Side-chain substitutions in a nanobody designed against a HIT domain-containing protein

The target was a HIT domain-containing protein with the sequence: MSPSDPQCLFCKIVEGKIPSRKVYEDEEILAFHDIHPWAPVHFLMIPKAHIPSMAQVEPQHAALLGRLMTLAPRLALQEGCNPYPAGGFRMVVNTGAEGGQEVPHLHVHVMGGPRPWLKG

The starting nanobody, numbered sequentially rather than by an antibody scheme, was: QWQLVESGGGLVQAGGSLRLSCTASGFTVRGQLMAWYRQTAGNEREWVAFIVGDAPPEYAKSVKGRFTISRDNAKNTVYLQMNSLKPEDTAVYYCATFDIYDSRNGEMHWGQGTPVTVSS

Predicted complex (target, then binder):
Amino acid sequence: MSPSDPQCLFCKIVEGKIPSRKVYEDEEILAFHDIHPWAPVHFLMIPKAHIPSMAQVEPQHAALLGRLMTLAPRLALQEGCNPYPAGGFRMVVNTGAEGGQEVPHLHVHVMGGPRPWLKG
Amino acid sequence: QWQLVESGGGLVQAGGSLRLSCTASGFTVRGQLMAWYRQTAGNEREWVAFIVGDAPPEYAKSVKGRFTISRDNAKNTVYLQMNSLKPEDTAVYYCATFDIYDSRNGEMHWGQGTPVTVSS
């Protein structure tokens, strides 16, 4: 039985208590659109189990995270990112306060389309 | 402070219609996920409809085709048009939003609720 936190907003989304614009769902993984997108395609991928951050990942999570990483390219194309190599997407995991994490449930940002970040 | 005020509830016969309103203050509805929830006696609140950004609104299966959520940005107001009402739609209806990018840990913001009774 995977852990859940009744105070966690993402656990509430997993349980269907808070609605989301879903991209993908199976027994272990939920993906849904970010409500404040930074790029034309911006969705989150989360484990359904409550893992607070990358800092709390353990060896038993390896298969789950591997599945998440291999699923991301398919979902990026599905949601409108252009194919490698002319197109692409970025995956970002913010960890802890100094890493910019604002929700204490592990989530991976998948962002695509023209980047909002300028590199001068 | 973020506040939500619902109105428009009441008593209606089965097959009838009602329009609920939710006026927001302290924030603009344009950039937020705005949802209607309902709560029947002895149960947790459940979302029935939501709208976010320019994406098409989404509905719970039990109300799809009968309820319509809409937004008036000039009035900072969200509506729930409820048609073809059934006795099982009897509930207290709540307007809600949440802020996952504020340091408030993504807490839900609720209105006071507006009761709807559908008689047969």

All structures and changes in binding described here came from computation, and none from measurement.

The first variant placed serine instead of Gln32 in the nanobody's CDR1, and predicted affinity fell relative to the parent, the best design up to that point. The glutamine had only grazed His36 of the target, yet with serine the complex could not be modelled reliably. So light a contact hardly explained the loss, although the longer side chain may have helped to shape the loop.

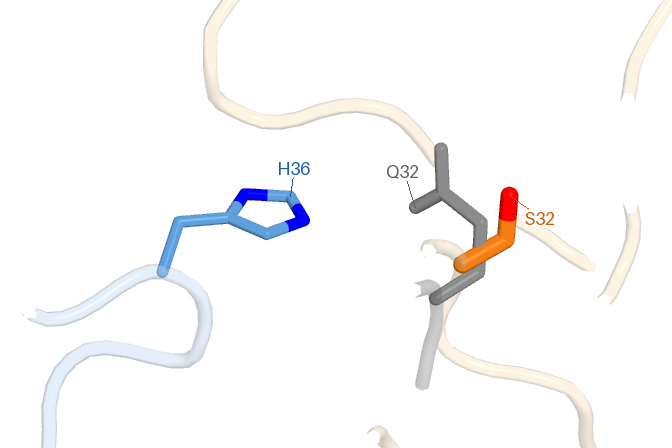
Serine in place of Gln32 near target His36, with the old side chain in gray, the new one in orange and the target in blue. These views use one predicted model apiece and draw its polar contacts as dashes; only those that persist from model to model count as bonds in the text.

Tryptophan in place of Glu58, in CDR2, was expected to reduce affinity greatly. The glutamate had rested against target Arg21, setting a negative charge beside a positive one, whereas the variant had no dependable binding geometry. Tryptophan can stack on arginine, but here the loss of charge, the added bulk or both probably outweighed any such benefit.

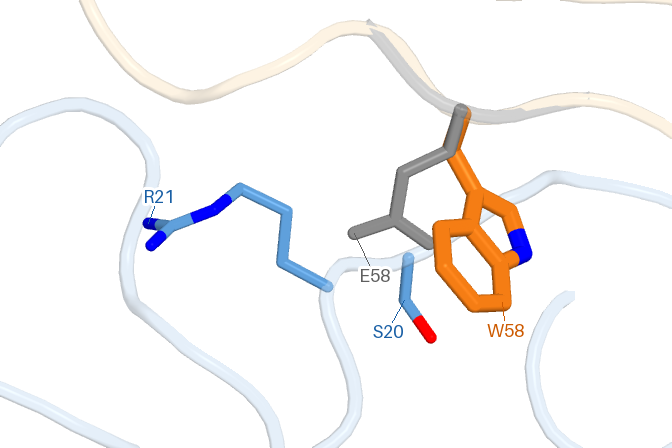
Tryptophan in place of Glu58, superimposed on the parent's pose, with target Ser20 and Arg21.

With valine in place of Leu33 in CDR1, predicted affinity fell steeply. The leucine had just reached Pro19 and Ile35 of the target, and no convincing complex was obtained after the mutation. Valine is also hydrophobic, but it is shorter and branches next to the backbone, which suggested that reach and shape mattered at this position.

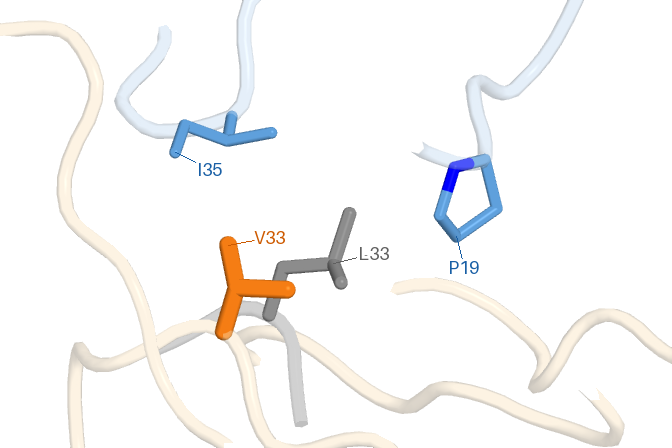
Valine in place of Leu33, beside target Pro19 and Ile35.

Leucine was then introduced in place of Phe50 in CDR2, and a large fall in predicted affinity followed. In the parent, the phenyl ring lay across Pro19, Ser20 and Arg21 in a target loop; the leucine variant could not be placed with any certainty. A flat aromatic face suits a proline ring and the adjoining backbone, and leucine presumably could not reproduce that fit.

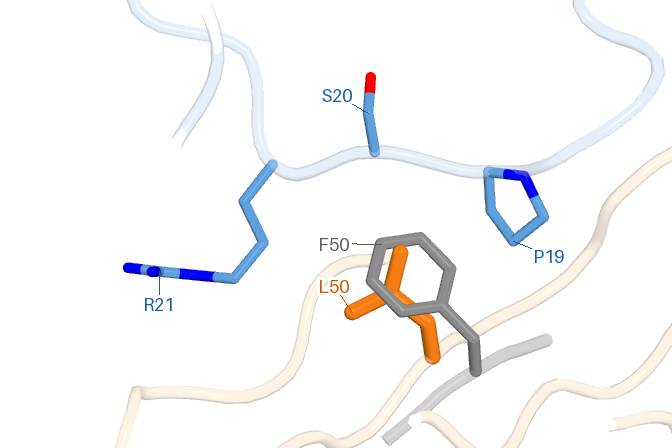
Leucine in place of Phe50, opposite target Pro19, Ser20 and Arg21.

Glutamine in place of Phe50 was likewise expected to reduce affinity severely. It removed the ring that had covered the target from Pro19 to Arg21, and left the binding mode unresolved. A flexible, polar amide was probably a poor substitute for a rigid nonpolar surface, since burying it is costly without hydrogen-bond partners.

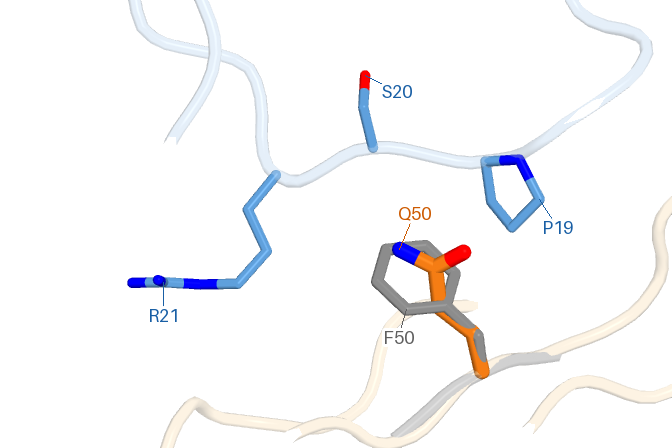
Glutamine in place of Phe50, overlaid on the parent's pose, with target Pro19, Ser20 and Arg21.

The next variant combined methionine in place of Phe50 with valine in place of Gly106 in CDR3, and its predicted affinity fell sharply. No reliable arrangement of the two proteins emerged. Methionine lacked the aromatic face that had met the target's Pro19 loop, while valine added bulk and restricted the backbone where glycine had brushed target Leu9. Either mutation could have been responsible, and their effects could not be separated.

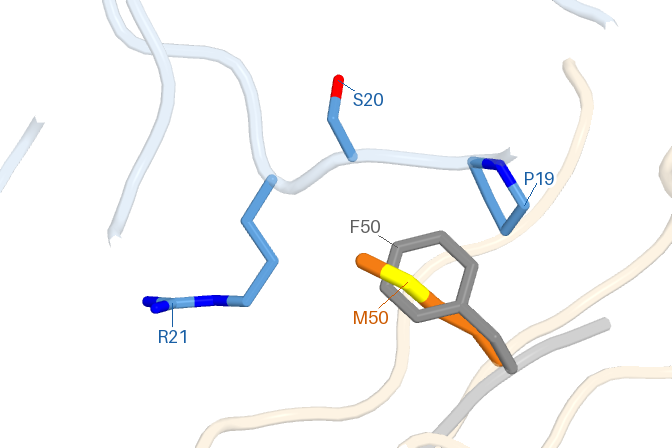
Methionine in place of Phe50, facing target Pro19, Ser20 and Arg21.

Tyrosine in place of Gly31, in CDR1, left predicted affinity essentially unchanged. Both residues formed a backbone hydrogen bond with target His36, an interaction that needs no particular side chain, and the ring gained no contact of its own. Elsewhere, the nanobody's Glu58 no longer leaned on target Arg21. The parent was retained with its glycine.

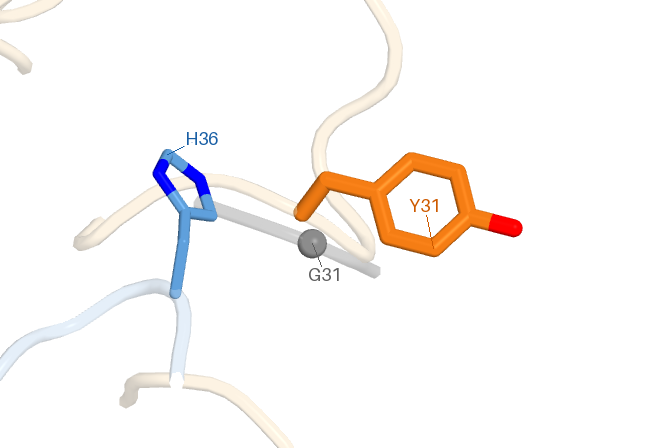
Tyrosine in place of Gly31, next to target His36.

Predicted affinity fell when phenylalanine was put in place of Leu33. The leucine's glancing contacts with target Pro19 and Ile35 gave way to an uncertain binding mode. The penalty was smaller than with valine, which suggested that an oversized hydrophobic side chain was less disruptive here than a short one, though neither matched leucine.

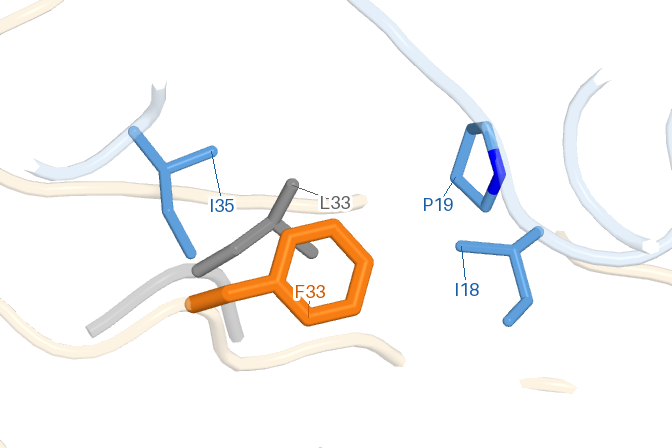
Phenylalanine in place of Leu33, with target Ile18, Pro19 and Ile35.

A variant carrying isoleucine in place of Phe50 was expected to have greatly reduced affinity. Where the ring had covered target Pro19, Ser20 and Arg21, no trustworthy contacts could now be assigned. Together with the leucine result, this implied that hydrophobicity alone was insufficient and that the position called for the breadth and flatness of phenylalanine.

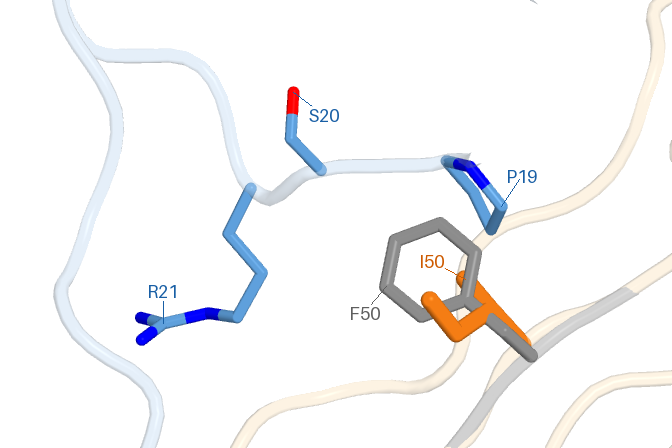
Isoleucine in place of Phe50, set onto the parent's pose, with target Pro19, Ser20 and Arg21.

Asparagine in place of Leu33 brought a steep drop in predicted affinity, and the nanobody had no well-defined position on the target. Asparagine resembles leucine in outline but is polar, so it was probably ill suited to the nonpolar surroundings of target Pro19 and Ile35. Because the original contacts were so light, the leucine may also have been supporting neighbouring nanobody side chains.

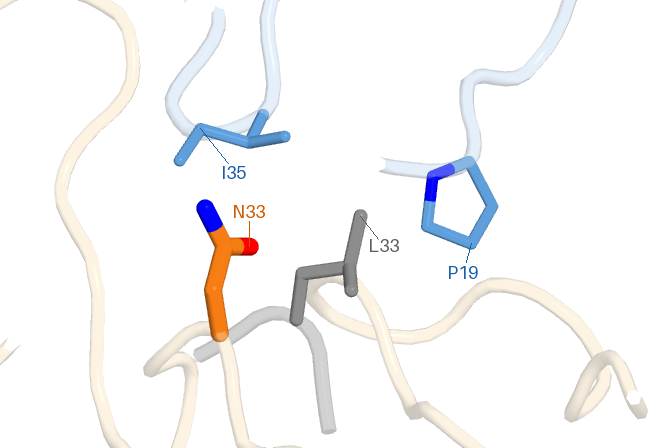
Asparagine in place of Leu33, near target Pro19 and Ile35.

In CDR3, leucine in place of Met108 was expected to enhance affinity. Both side chains sat against target Ile18, so the contacts alone did not account for the gain. Leucine has fewer rotatable bonds than methionine and may have provided similar hydrophobic packing at a lower cost in flexibility. This variant became the parent.

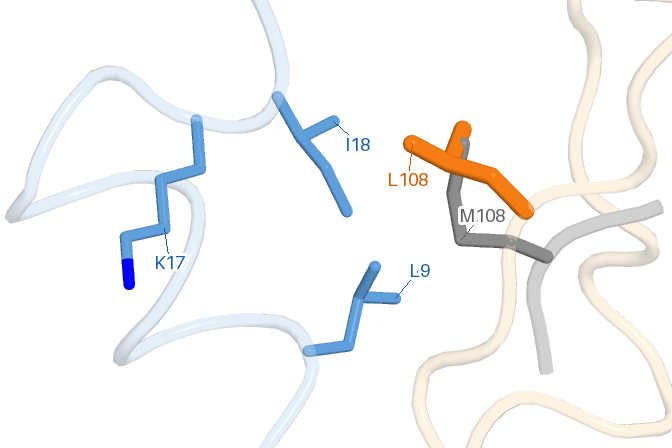
Leucine in place of Met108, with target Leu9, Lys17 and Ile18.

Leucine in place of Phe98, also in CDR3, raised predicted affinity. The phenylalanine had contacted Leu9, Ile18 and Ile35 of the target, whereas the leucine retained only Leu9. The gain therefore did not appear to come from more extensive contact; the smaller residue may instead have let the loop settle more comfortably against this aliphatic surface. The mutation was carried forward alongside Leu108.

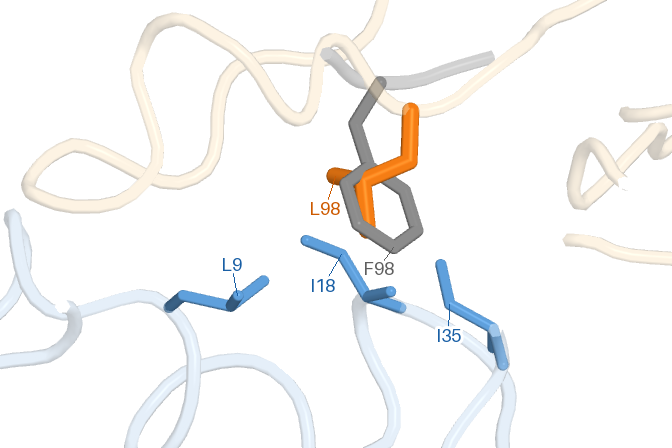
Leucine in place of Phe98, among target Leu9, Ile18 and Ile35.

Leucine was next placed at two positions together, in place of Ala35 in CDR1 and of Phe50 in CDR2, and predicted affinity fell far below that of the parent. The alanine had lain at the edge of target Pro19, which the phenylalanine covered along with Ser20 and Arg21. The double variant yielded no credible complex. Leucine at position 50 had already been very damaging alone in an earlier parent, and enlarging residue 35 evidently did not compensate, although its own effect remained unknown.

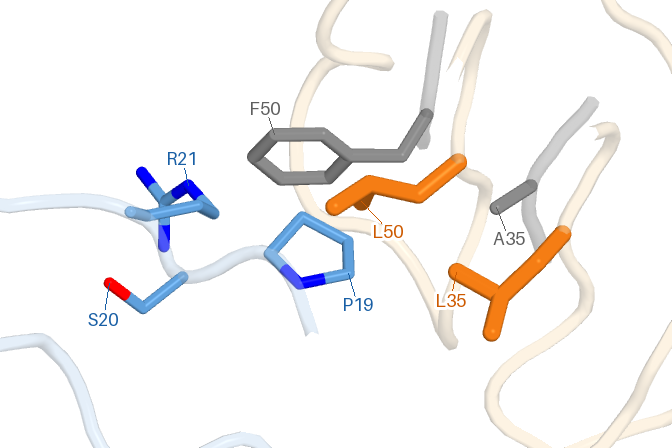
Leucines in place of Ala35 and Phe50, with target Pro19, Ser20 and Arg21.

Methionine in place of Leu33 made no appreciable difference to predicted affinity. In the current parent the leucine pressed against target Pro19, and methionine did the same. Unlike valine, phenylalanine or asparagine, it combined a nonpolar character with a volume close to that of leucine, which plausibly explained the tolerance. The parent kept Leu33.

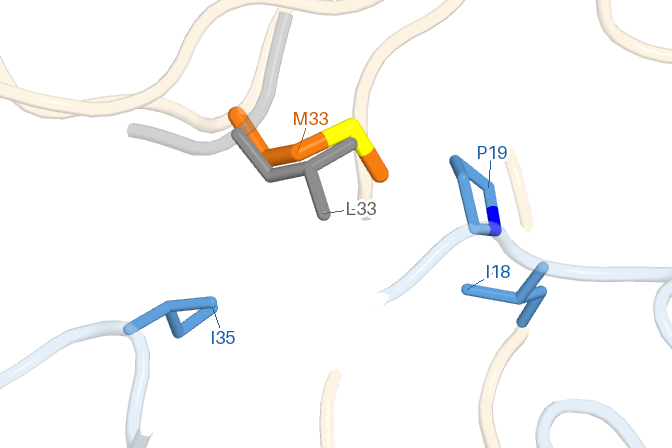
Methionine in place of Leu33, beside target Ile18, Pro19 and Ile35.

When leucine was put in place of Ser103 in CDR3, predicted affinity rose. The serine had made no persistent contact with the target, but the leucine reached the target's helical Leu9 and its loop residue Val103. Exchanging a small polar group for a larger aliphatic one probably extended the hydrophobic interface over surface that this position had left unused. The variant was adopted as the parent.

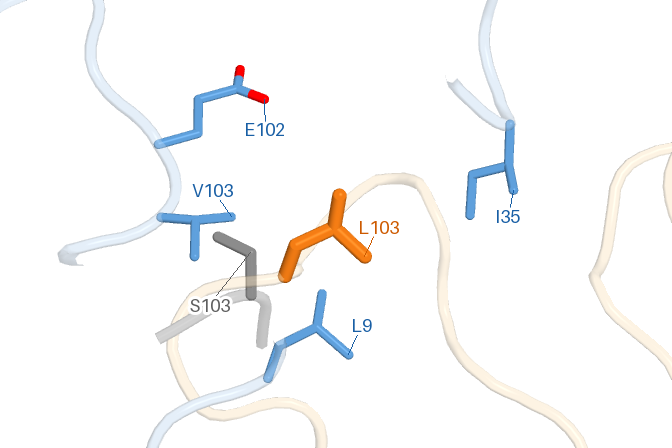
Leucine in place of the nanobody's Ser103, with target Leu9, Ile35, Glu102 and Val103.

Histidine in place of Phe50 was expected to reduce affinity substantially. The imidazole still met target Pro19 but lost Ser20 and Arg21, and a contact gained between the nanobody's Leu33 and target Pro19 did not make up the difference. A flat ring thus seemed insufficient when it was smaller and more polar than that of phenylalanine.

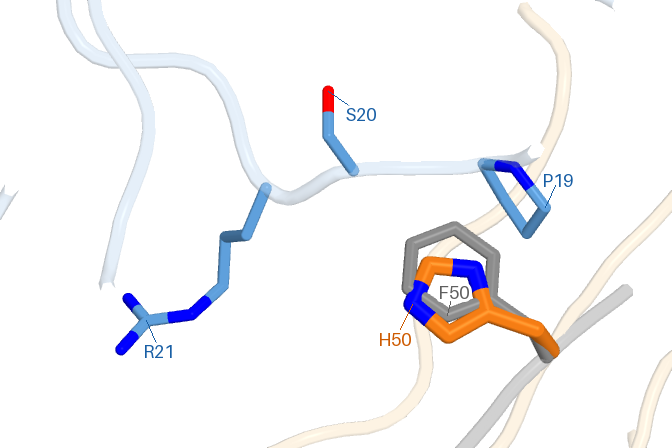
Histidine in place of Phe50, opposite target Pro19, Ser20 and Arg21.

Predicted affinity held roughly steady with tyrosine in place of Asn105 in CDR3. The backbone hydrogen bond to target Lys12 persisted, and the aromatic side chain added no lasting interaction, while the nanobody's Leu108 lost its contact with target Ile18. Extra bulk at this position apparently offered no net advantage, and the mutation was not kept.

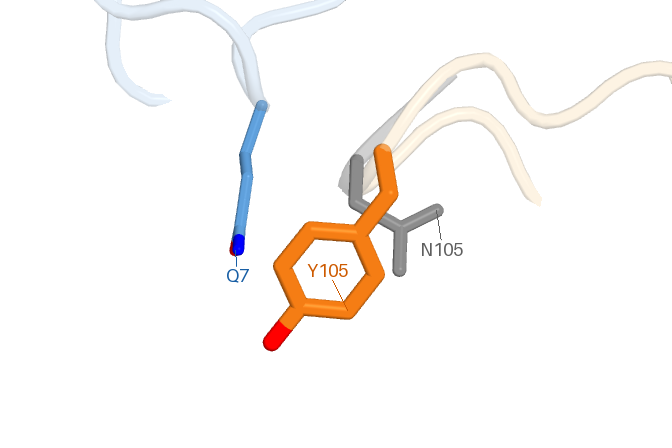
Tyrosine in place of Asn105, near target Gln7.

Glutamate in place of Gly31 in CDR1, together with serine in place of Asn105 in CDR3, was expected to enhance affinity. Residue 31 had no consistent target contact in either this parent or the variant. At position 105, the backbone hydrogen bond to target Lys12 gave way to faint contacts with Gln7 and Lys12. These changes did not explain the gain, which might have reflected loop conformation or overall charge, and neither mutation could be credited alone. Both passed into the new parent.

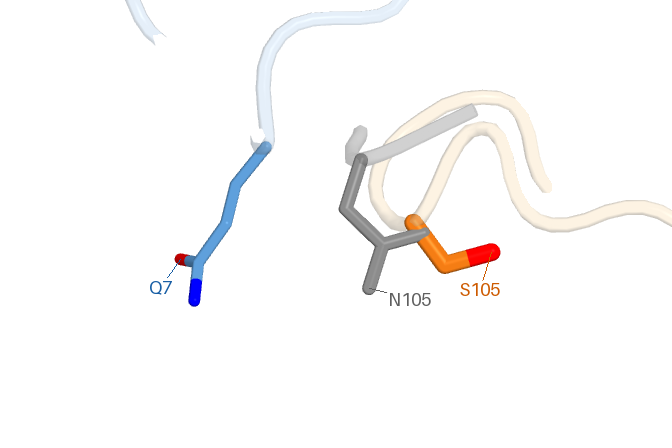
Serine in place of Asn105, near target Gln7.

With leucine in place of Ile100 in CDR3, predicted affinity fell. The isoleucine had nestled against target Ile35 and His36 and made a backbone hydrogen bond to the latter. Leucine preserved that bond and the Ile35 contact but lost the packing on His36, and a contact gained between the nanobody's Leu98 and target Leu9 did not offset this. As the two residues are isomers, the position of the branch probably determined the fit. Ile100 was retained.

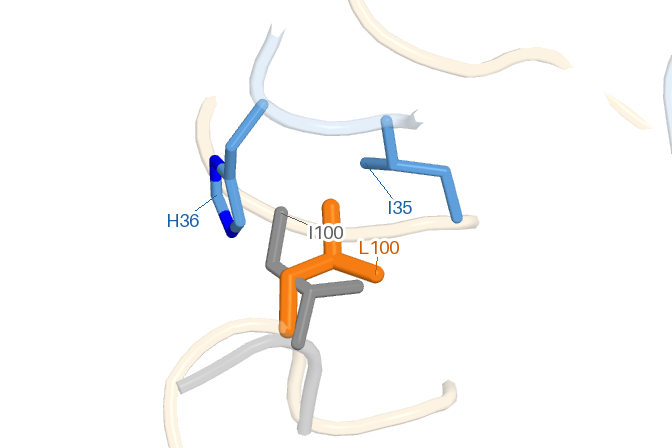
Leucine in place of Ile100, with target Ile35 and His36.

The best design overall carried glutamate in place of Gly31, serine in place of Asn105, and leucine in place of each of Phe98, Ser103 and Met108. Its complex was modelled with confidence, and its predicted affinity was far above that of the starting nanobody.

Its sequence was: QWQLVESGGGLVQAGGSLRLSCTASGFTVREQLMAWYRQTAGNEREWVAFIVGDAPPEYAKSVKGRFTISRDNAKNTVYLQMNSLKPEDTAVYYCATLDIYDLRSGELHWGQGTPVTVSS

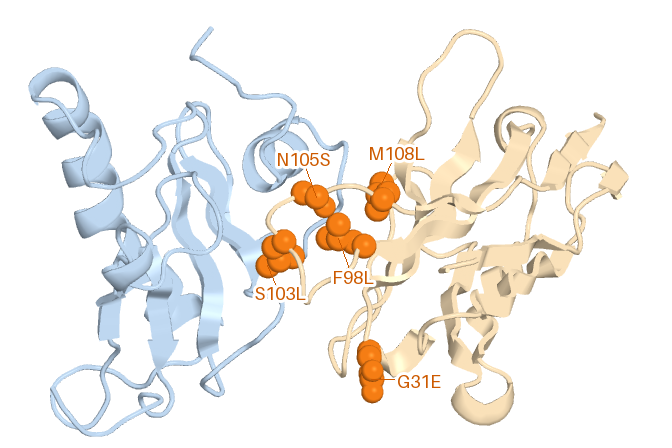
The final complex, with the target in pale blue, the nanobody in pale orange and the side chains that differ from the start as orange spheres.

Taken together, the predictions favored a binder that covered the target loop from Lys17 to Arg21 with aromatic residues. The nanobody's Phe50 spanned target Pro19, Ser20 and Arg21, while framework Trp47 also met Pro19 and framework Tyr37 hydrogen-bonded to the Lys17 backbone. The target's aliphatic surface was best matched by aliphatic CDR3 residues: in the final model, Leu98 and Leu108 lay on target Ile18, Leu103 on target Leu9, and Ile100 on target Ile35 and His36. The nanobody's Tyr101 also rested against that histidine. Acidic side chains complemented the target's basic ones, with salt bridges from Glu58 to target Arg21 and from Glu107 to target Lys12; the nanobody's Ala55 flanked the same arginine, and its Gly106 made a backbone hydrogen bond to the lysine.

The predictions also favored keeping Gln32 and a medium-sized nonpolar residue, leucine or methionine, at nanobody position 33. Glu31 and Ser105 were supported only as a pair, and tyrosine at either position brought no expected gain. The changes to avoid, by the same predictions, were any of the tested replacements for Phe50, tryptophan in place of Glu58, a short, polar or aromatic residue at position 33, and leucine in place of Ile100.